Interviewer: The target is a nucleotidyltransferase domain-containing protein from Mesorhizobium sp.

Target sequence: MKSRSLLQAAGVFEMIFACRVAGICSDWYVFGSVARGAQLPSDIDILCIVQKPGDVSAVYRASEVHLLRAPIHLRILSVENEASLNFIKRCSAVPLL

Starting minibinder: MSRRLRREVRRVRRKLQRAARTANPRDRRLFRAYDRFLKRLSRKDVSERELLRYIRDAGDALDSMDLDNGAVAQSFIQVLAKVIRERRAQQ

A model of the two together, with the target as the first chain:
Amino acid sequence: MKSRSLLQAAGVFEMIFACRVAGICSDWYVFGSVARGAQLPSDIDILCIVQKPGDVSAVYRASEVHLLRAPIHLRILSVENEASLNFIKRCSAVPLL
Amino acid sequence: MSRRLRREVRRVRRKLQRAARTANPRDRRLFRAYDRFLKRLSRKDVSERELLRYIRDAGDALDSMDLDNGAVAQSFIQVLAKVIRERRAQQ
């Protein structure tokens, strides 16, 4: 619950909403210290998994204003990249609803 | 620029240099250009408009990069975003 309040204050959910309004099929996760419960993180580590590899640039375009307002560290992978890397498991990433 | 951010810029420069050694010709040209930009950024006052131009250029290039090169380009985008945020916090 405290992590949700931090993510809301940083505009993470606004960023996710902007990507969905842009029509980008994506799944979102938090990882790093925020996922482990840190209350005063220096960065908020966010993972975005896009269905189409051609949507990576679109996520950055839709996210730009949010990345400039708050210390969001955004990593974007395609579904194919994630299948190869298993990044979610390796980083203990937690899904955002 | 803060001491922590200067360290991060140097780390991203090393990533760009390493990736440029094995990248295809297009990506190698981009990584060398990004590295030269970070060198200039550490020595001179670069405008926010130019920082945004590089962020957008690197973002647009991501769709044609493989996983490893894309990760390097995303690190470049992130460090430039941090520079902008730090500058805005000081203004």

Nothing here is measured; every structure and every effect on binding is a model's prediction.

The first mutant carries L67E and I77W. The binder's Leu67 rests against the target's Asn81 and Leu85, and its Ile77 against Tyr60. Is the pair positive, negative or null for affinity?

Designer: Negative, by prediction. Glu67 keeps the same neighbours and Trp77 also reaches the target's Glu64 and Leu67, but the binder's Asp63 loses its hydrogen bond to the Val56 backbone. A charge beside the target's Leu85 may be costly, as may the bulky ring.

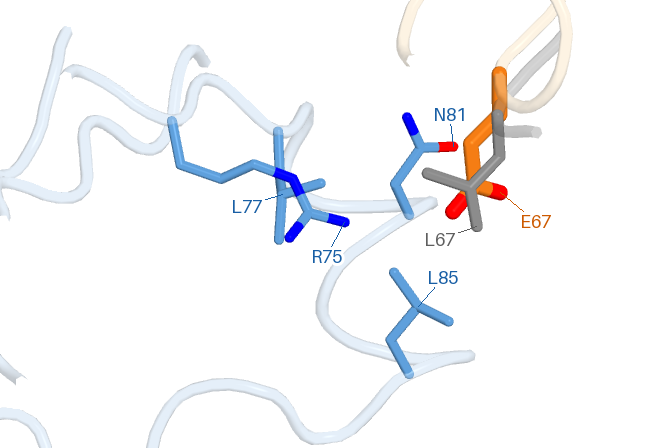
L67E beside the target's Asn81 and Leu85, with the old side chain gray, the new one orange and target residues blue. In every panel, a dashed line is a polar contact in that particular model; some don't hold up in repeat predictions, and the text doesn't count them.

Interviewer: Take R56N with G59E. Arg56 forms a salt bridge with the target's Glu64, while Gly59 grazes its Ser57. Stronger or weaker?

Designer: Much weaker, the model predicts. The bridge disappears, and Glu59 lies against the target's Tyr60, close to Glu64, where like charges probably repel. The binder's Asp63 also loses its backbone hydrogen bonds to the target.

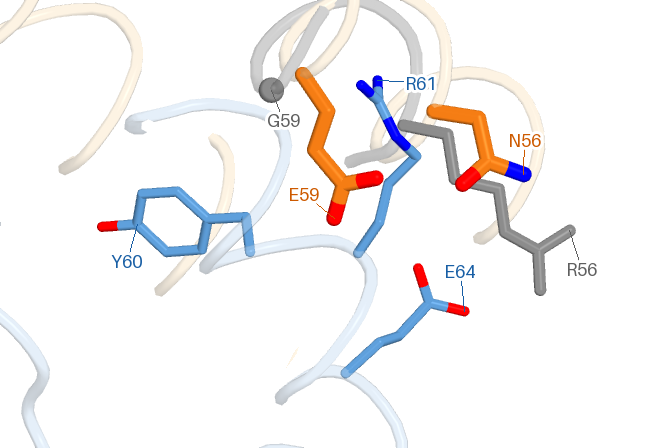
G59E and R56N with the target's Tyr60, Arg61 and Glu64.

Interviewer: What about I77F with R85Q? Ile77 touches the target's Tyr60; Arg85 hydrogen-bonds to its Leu67 and Ala70 backbone and lies along Leu68, Ala70 and Pro71. Does binding improve?

Designer: No, predicted binding declines sharply. Gln85 keeps those hydrogen bonds but packs only against Leu68, apparently too short to cover the loop. Phe77 adds contact with the target's Leu67, while the binder's Gln74 loses its bond to the Ile76 backbone. Either mutation could be responsible.

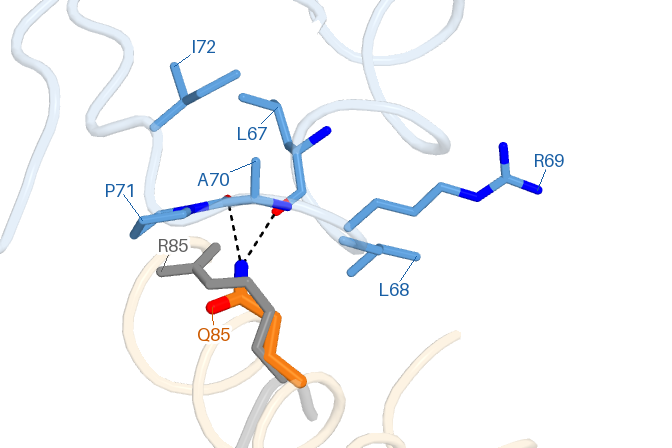
R85Q with the target's Leu67, Leu68, Ala70 and Pro71.

Interviewer: Now D63E, L67F and K82E. Asp63 hydrogen-bonds to the target's Val56 and Ser57, Leu67 touches its Asn81 and Leu85, and Lys82 pairs with its Asp43. Do these make the binder less effective?

Designer: Yes, less effective in the model. Glu63 merely touches the target's Gly54, Phe67 trades Asn81 for Leu77, and Glu82 loses the salt bridge. Aspartate suits backbone amides at the start of a helix, and glutamate may be too long for that job.

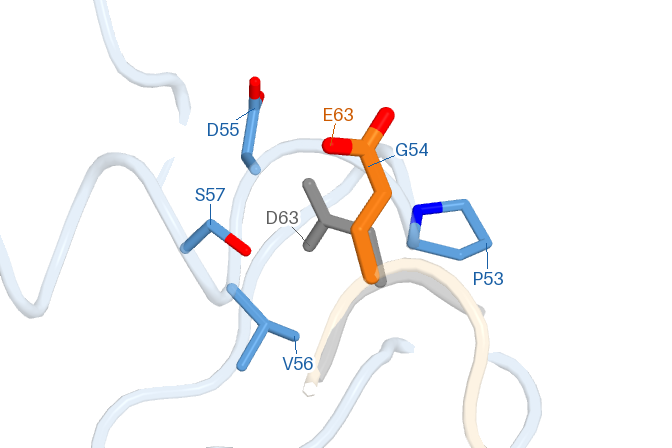
D63E with the target's Gly54, Val56 and Ser57.

Interviewer: Rate Q78N with A81L. Gln78 touches the target's His73 and hydrogen-bonds to its Leu74 backbone; Ala81 only brushes its Leu67 and Leu68.

Designer: Positive, the prediction says, so both carry forward. Asn78 preserves the glutamine's contacts. Leu81 settles against both target leucines, and the binder's Leu52 now meets Leu68. Filling out this hydrophobic patch is a plausible reason, though neither mutation appears alone.

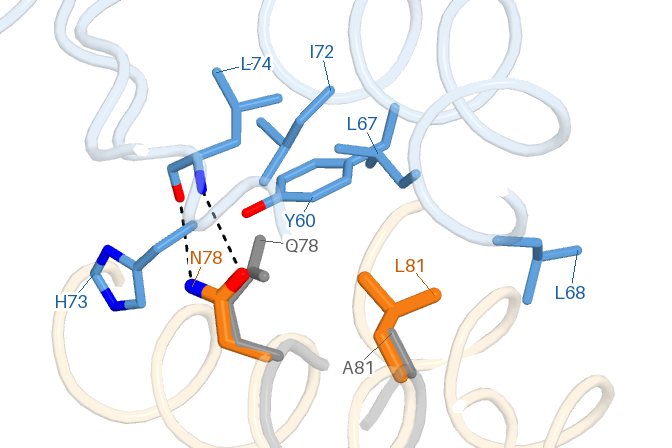
Q78N and A81L with the target's Leu67, Leu68, His73 and Leu74.

Interviewer: Add L52F, D60S and L81I to that design. Leu52 and Leu81 cover the target's leucine patch, and Asp60 pairs with its Arg61. Stronger or weaker?

Designer: Far weaker, as computed. Phe52 and Ile81 stay on the patch, with Phe52 also reaching the target's Glu64, but Ser60 gives up the salt bridge and the binder's Asp63 loosens its hold. The missing charge may matter, as may the altered shapes.

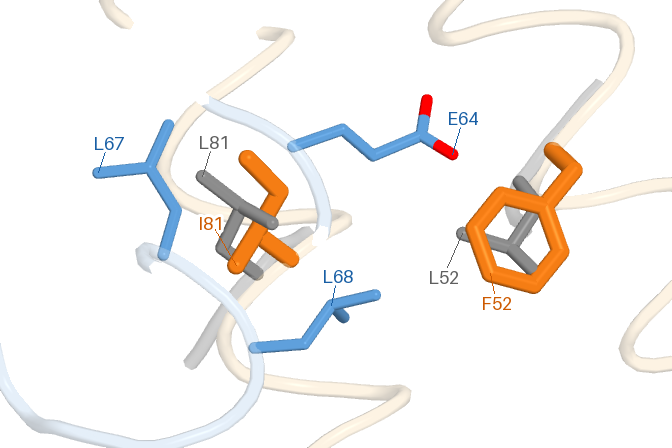
L81I and L52F with the target's Glu64, Leu67 and Leu68.

Interviewer: Consider R4S, N78Y and K82A. Arg4 skims the target's Ser42, Asn78 engages His73 and Leu74, and Lys82 pairs with Asp43. Is that an improvement on the best design so far?

Designer: No, predicted binding is on a par, so they are not kept. Ser4 and Ala82 make no lasting contact. Tyr78 loses the bond to the target's Leu74 but stays against His73 and hydrogen-bonds to Asp43, perhaps compensating for the lysine.

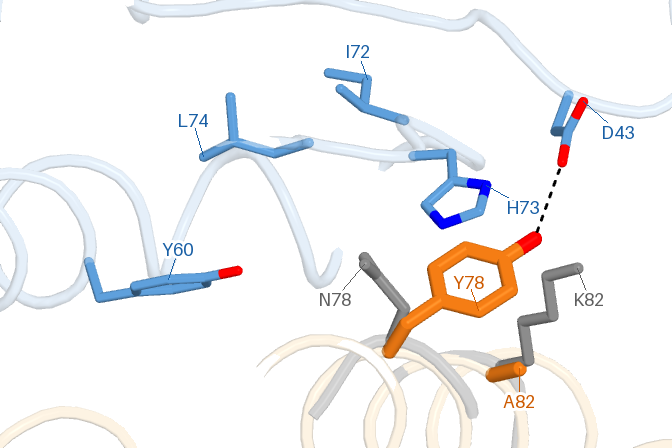
N78Y and K82A with the target's Asp43, His73 and Leu74.

Interviewer: Then D60E, L62V and S75D. Asp60 pairs with the target's Arg61, Leu62 touches its Val56 and Tyr60, and Ser75 has no settled partner. Is the binder less effective?

Designer: No, it is predicted to be more effective, and all three carry forward. Glu60 keeps the bridge, Val62 touches only Val56, and Asp75 forms a salt bridge with the target's Arg75. The binder's Gln74 also meets that arginine, while losing its hydrogen bond to Tyr60. The added charge pair may explain the gain.

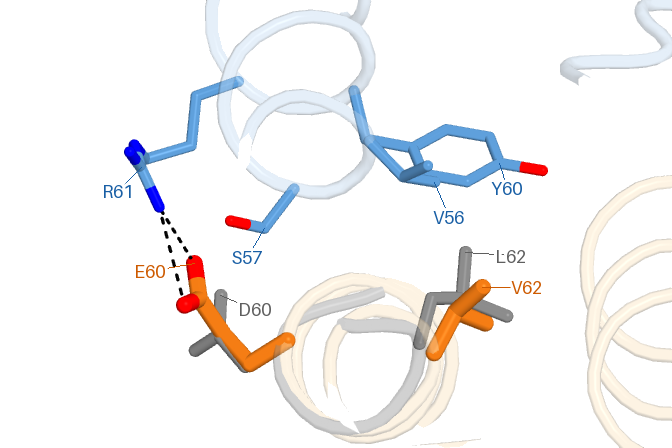
D60E and L62V with the target's Val56, Tyr60 and Arg61.

Interviewer: How do you rate A71D with Q74L? Ala71's backbone hydrogen-bonds to the target's Arg75. Gln74 touches its Tyr60, Arg75 and Ile76, bonding to the Ile76 backbone.

Designer: Strongly negative, by prediction. Asp71 pairs with the target's Arg75, but the binder's Asp75 loses that partner, so one bridge just replaces another. Leu74 touches only Tyr60 and has no polar group for the strand's backbone, a likely cost.

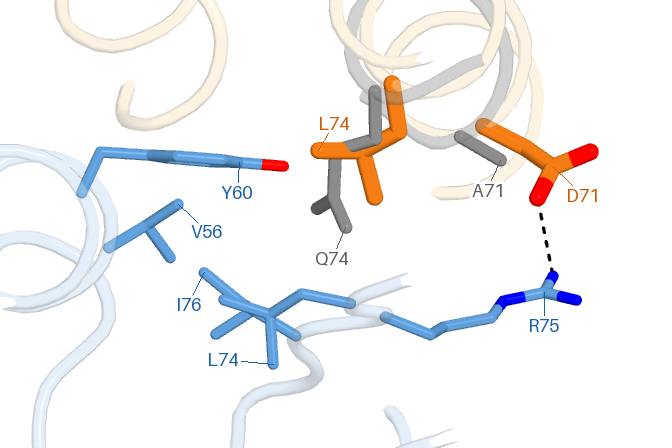
Q74L and A71D with the target's Tyr60, Arg75 and Ile76.

Interviewer: Try L52F, A71I and I77E. Leu52 touches the target's Leu68, Ala71 bonds to Arg75, and Ile77 touches Tyr60. Stronger or weaker?

Designer: Much weaker, in the model. Ile71 keeps the backbone bond and Phe52 again extends to the target's Glu64. Glu77 puts a charge against Tyr60, where a hydrophobic side chain probably fits better. The binder's Asp63 and Asn78 also lose hydrogen bonds, so the cause is hard to place.

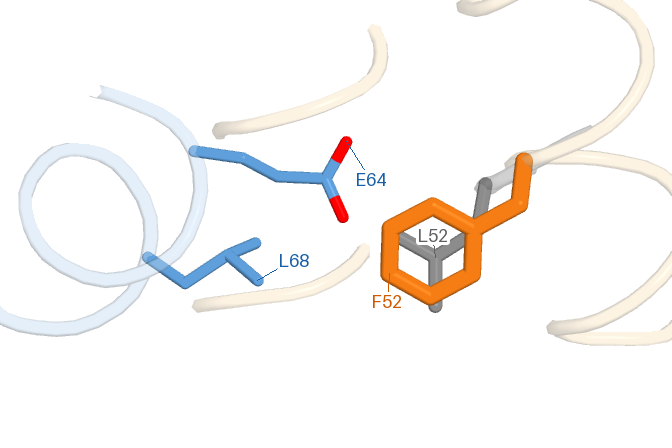
L52F with the target's Glu64 and Leu68.

Interviewer: In G59W with R88V, the original glycine grazes the target's Ser57 and Tyr60, and the arginine grazes its Leu68. Does binding improve?

Designer: No, it is predicted to decline. Val88 makes no lasting contact, while Trp59 spreads across the target's Tyr60, Arg61 and Glu64. The contacts don't explain the decline, although crowding at position 59 would also fit the glutamate result.

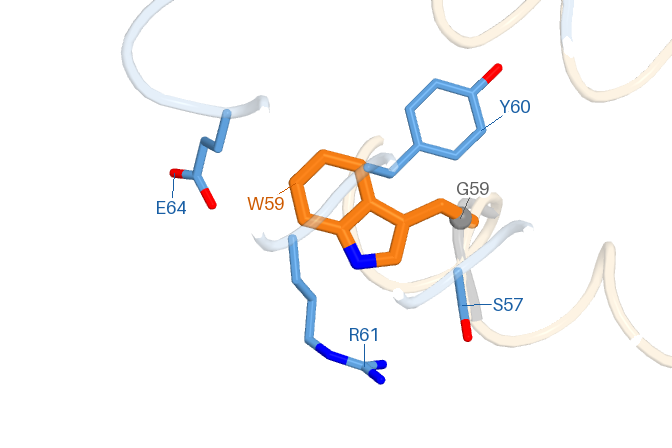
G59W with the target's Tyr60, Arg61 and Glu64.

Interviewer: E60G and I77G replace a salt-bridge partner of the target's Arg61 and a neighbour of its Tyr60. Is the binder less effective?

Designer: Yes, the model expects so. Both interactions vanish, and the binder's Asn78 loses its hydrogen bond to His73, although Gln74 regains one to Tyr60. Glycines may also destabilize the binder's helices.

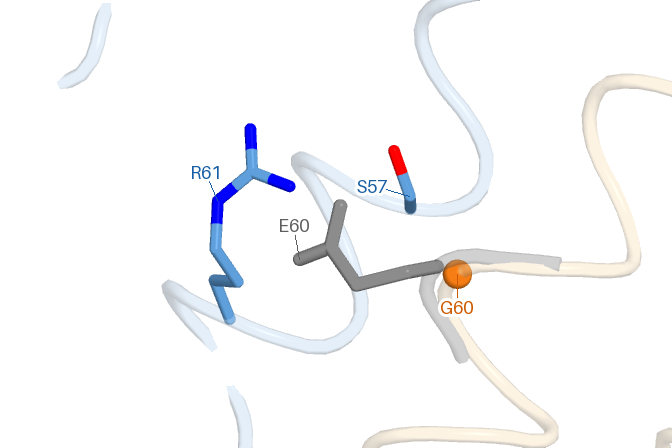
E60G with the target's Ser57 and Arg61.

Interviewer: Rate D63N with I84V. Asp63 holds the target's Gly54, Val56 and Ser57, and Ile84 touches its Leu68.

Designer: Very negative, as predicted, and the binder shifts position. Val84 still touches Leu68, but Asn63 moves to the target's Ser78 and Asn81. The binder's Leu52, Glu60 and Val62 lose their former partners. Aspartate's charge probably helps anchor it at the helix's start, though the valine may contribute to the loss.

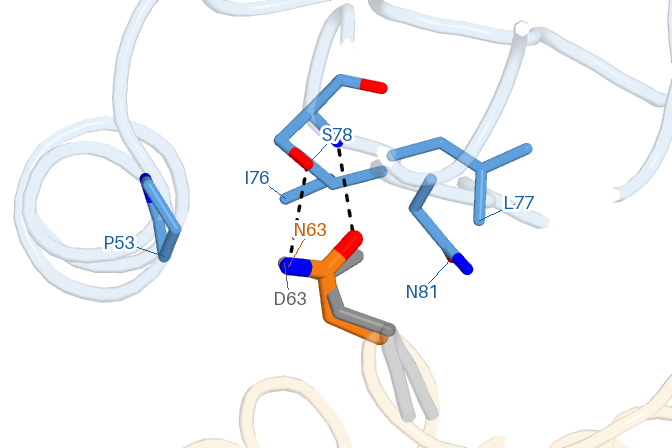
D63N with the target's Ser78 and Asn81, the old binder overlaid on the new pose.

Interviewer: What of L52R with N78I? Leu52 touches the target's Leu68, and Asn78 hydrogen-bonds to His73 and the Leu74 backbone. Stronger or weaker?

Designer: Weaker, computationally. Arg52 stays against Leu68 and adds a salt bridge to the target's Glu64. Ile78 still touches His73 but cannot make the asparagine's hydrogen bonds, a loss that may outweigh the new bridge.

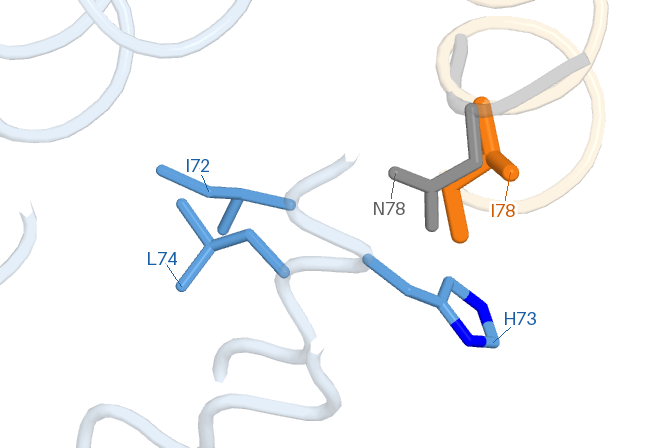
N78I with the target's His73 and Leu74.

Interviewer: Take R4S with S42T. Arg4 skims the target's Ser42, while the binder's own Ser42 has no regular partner. Any improvement?

Designer: No, predicted binding is about equal, and neither is kept. Neither new residue makes steady contact, suggesting that both positions lie outside the working interface.

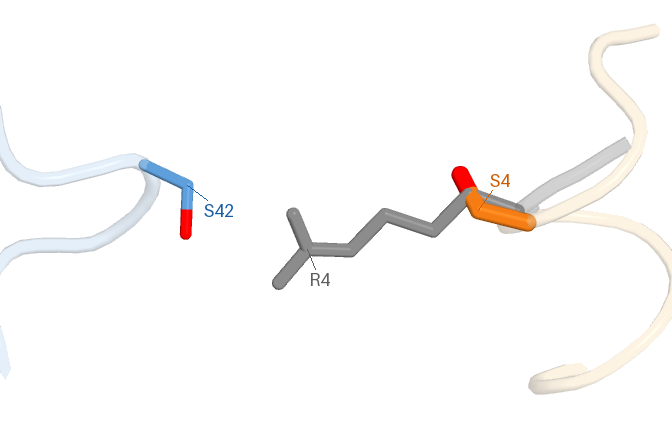
R4S with the target's Ser42.

Interviewer: Now L52I, R56I and K82E. Leu52 touches the target's Leu68, Arg56 pairs with Glu64, and Lys82 with Asp43. Do they make the binder less effective?

Designer: Yes, far less, the model predicts. Ile52 leaves Leu68, Ile56 loses its partner, and Glu82 sits near the like-charged Asp43. The binder's Glu60 also parts from Arg61. Together, the lost bridges and the repulsion probably account for much of it.

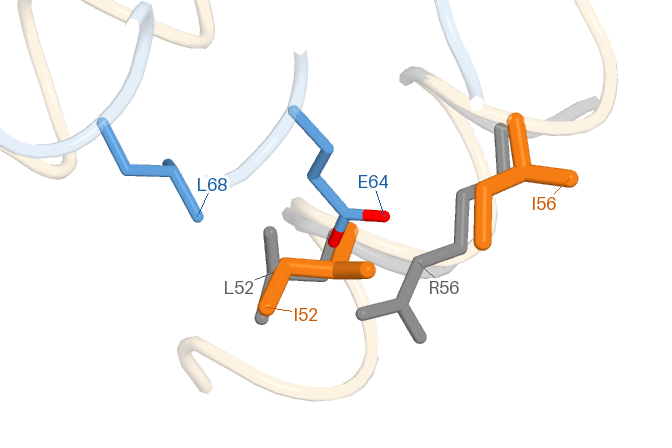
L52I and R56I with the target's Glu64 and Leu68.

Interviewer: Which design comes out best overall?

Designer: The one combining D60E, L62V, S75D, Q78N and A81L, predicted to bind far better than the starting design.

Its sequence: MSRRLRREVRRVRRKLQRAARTANPRDRRLFRAYDRFLKRLSRKDVSERELLRYIRDAGEAVDSMDLDNGAVAQDFINVLLKVIRERRAQQ

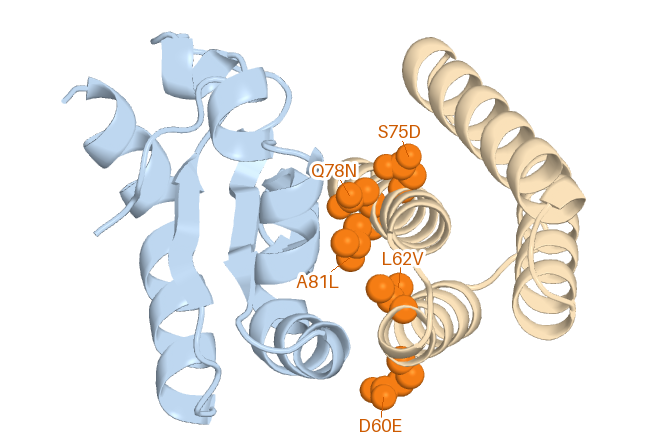
The final complex, target pale blue and binder pale orange, with side chains that differ from the start as orange spheres.

Interviewer: What does this target want from a binder?

Designer: The binder's third and fourth helices carry the interface. Since mutations come in groups, single-position preferences are inferences. The predictions favor hydrophobic Leu52, Leu81 and Ile84 over the target's Leu67 and Leu68 patch, with Ile77 against Tyr60, Val62 against Val56, and the binder's Leu67 against Leu85.

They favor polar side chains facing exposed target backbone: Asp63 at Val56 and Ser57, Gln74 and Asn78 along the strand, and Arg85 at Leu67 and Ala70. Charges should be complementary, with the binder's Arg56 facing Glu64, Glu60 facing Arg61, Asp75 facing Arg75 and, more replaceably, Lys82 facing Asp43.

They disfavor acids near the target's Glu64 or Asp43, large residues at binder position 59, aromatic, acidic or glycine replacements at 77, purely hydrophobic side chains at 74 and 78, and even conservative changes to Asp63.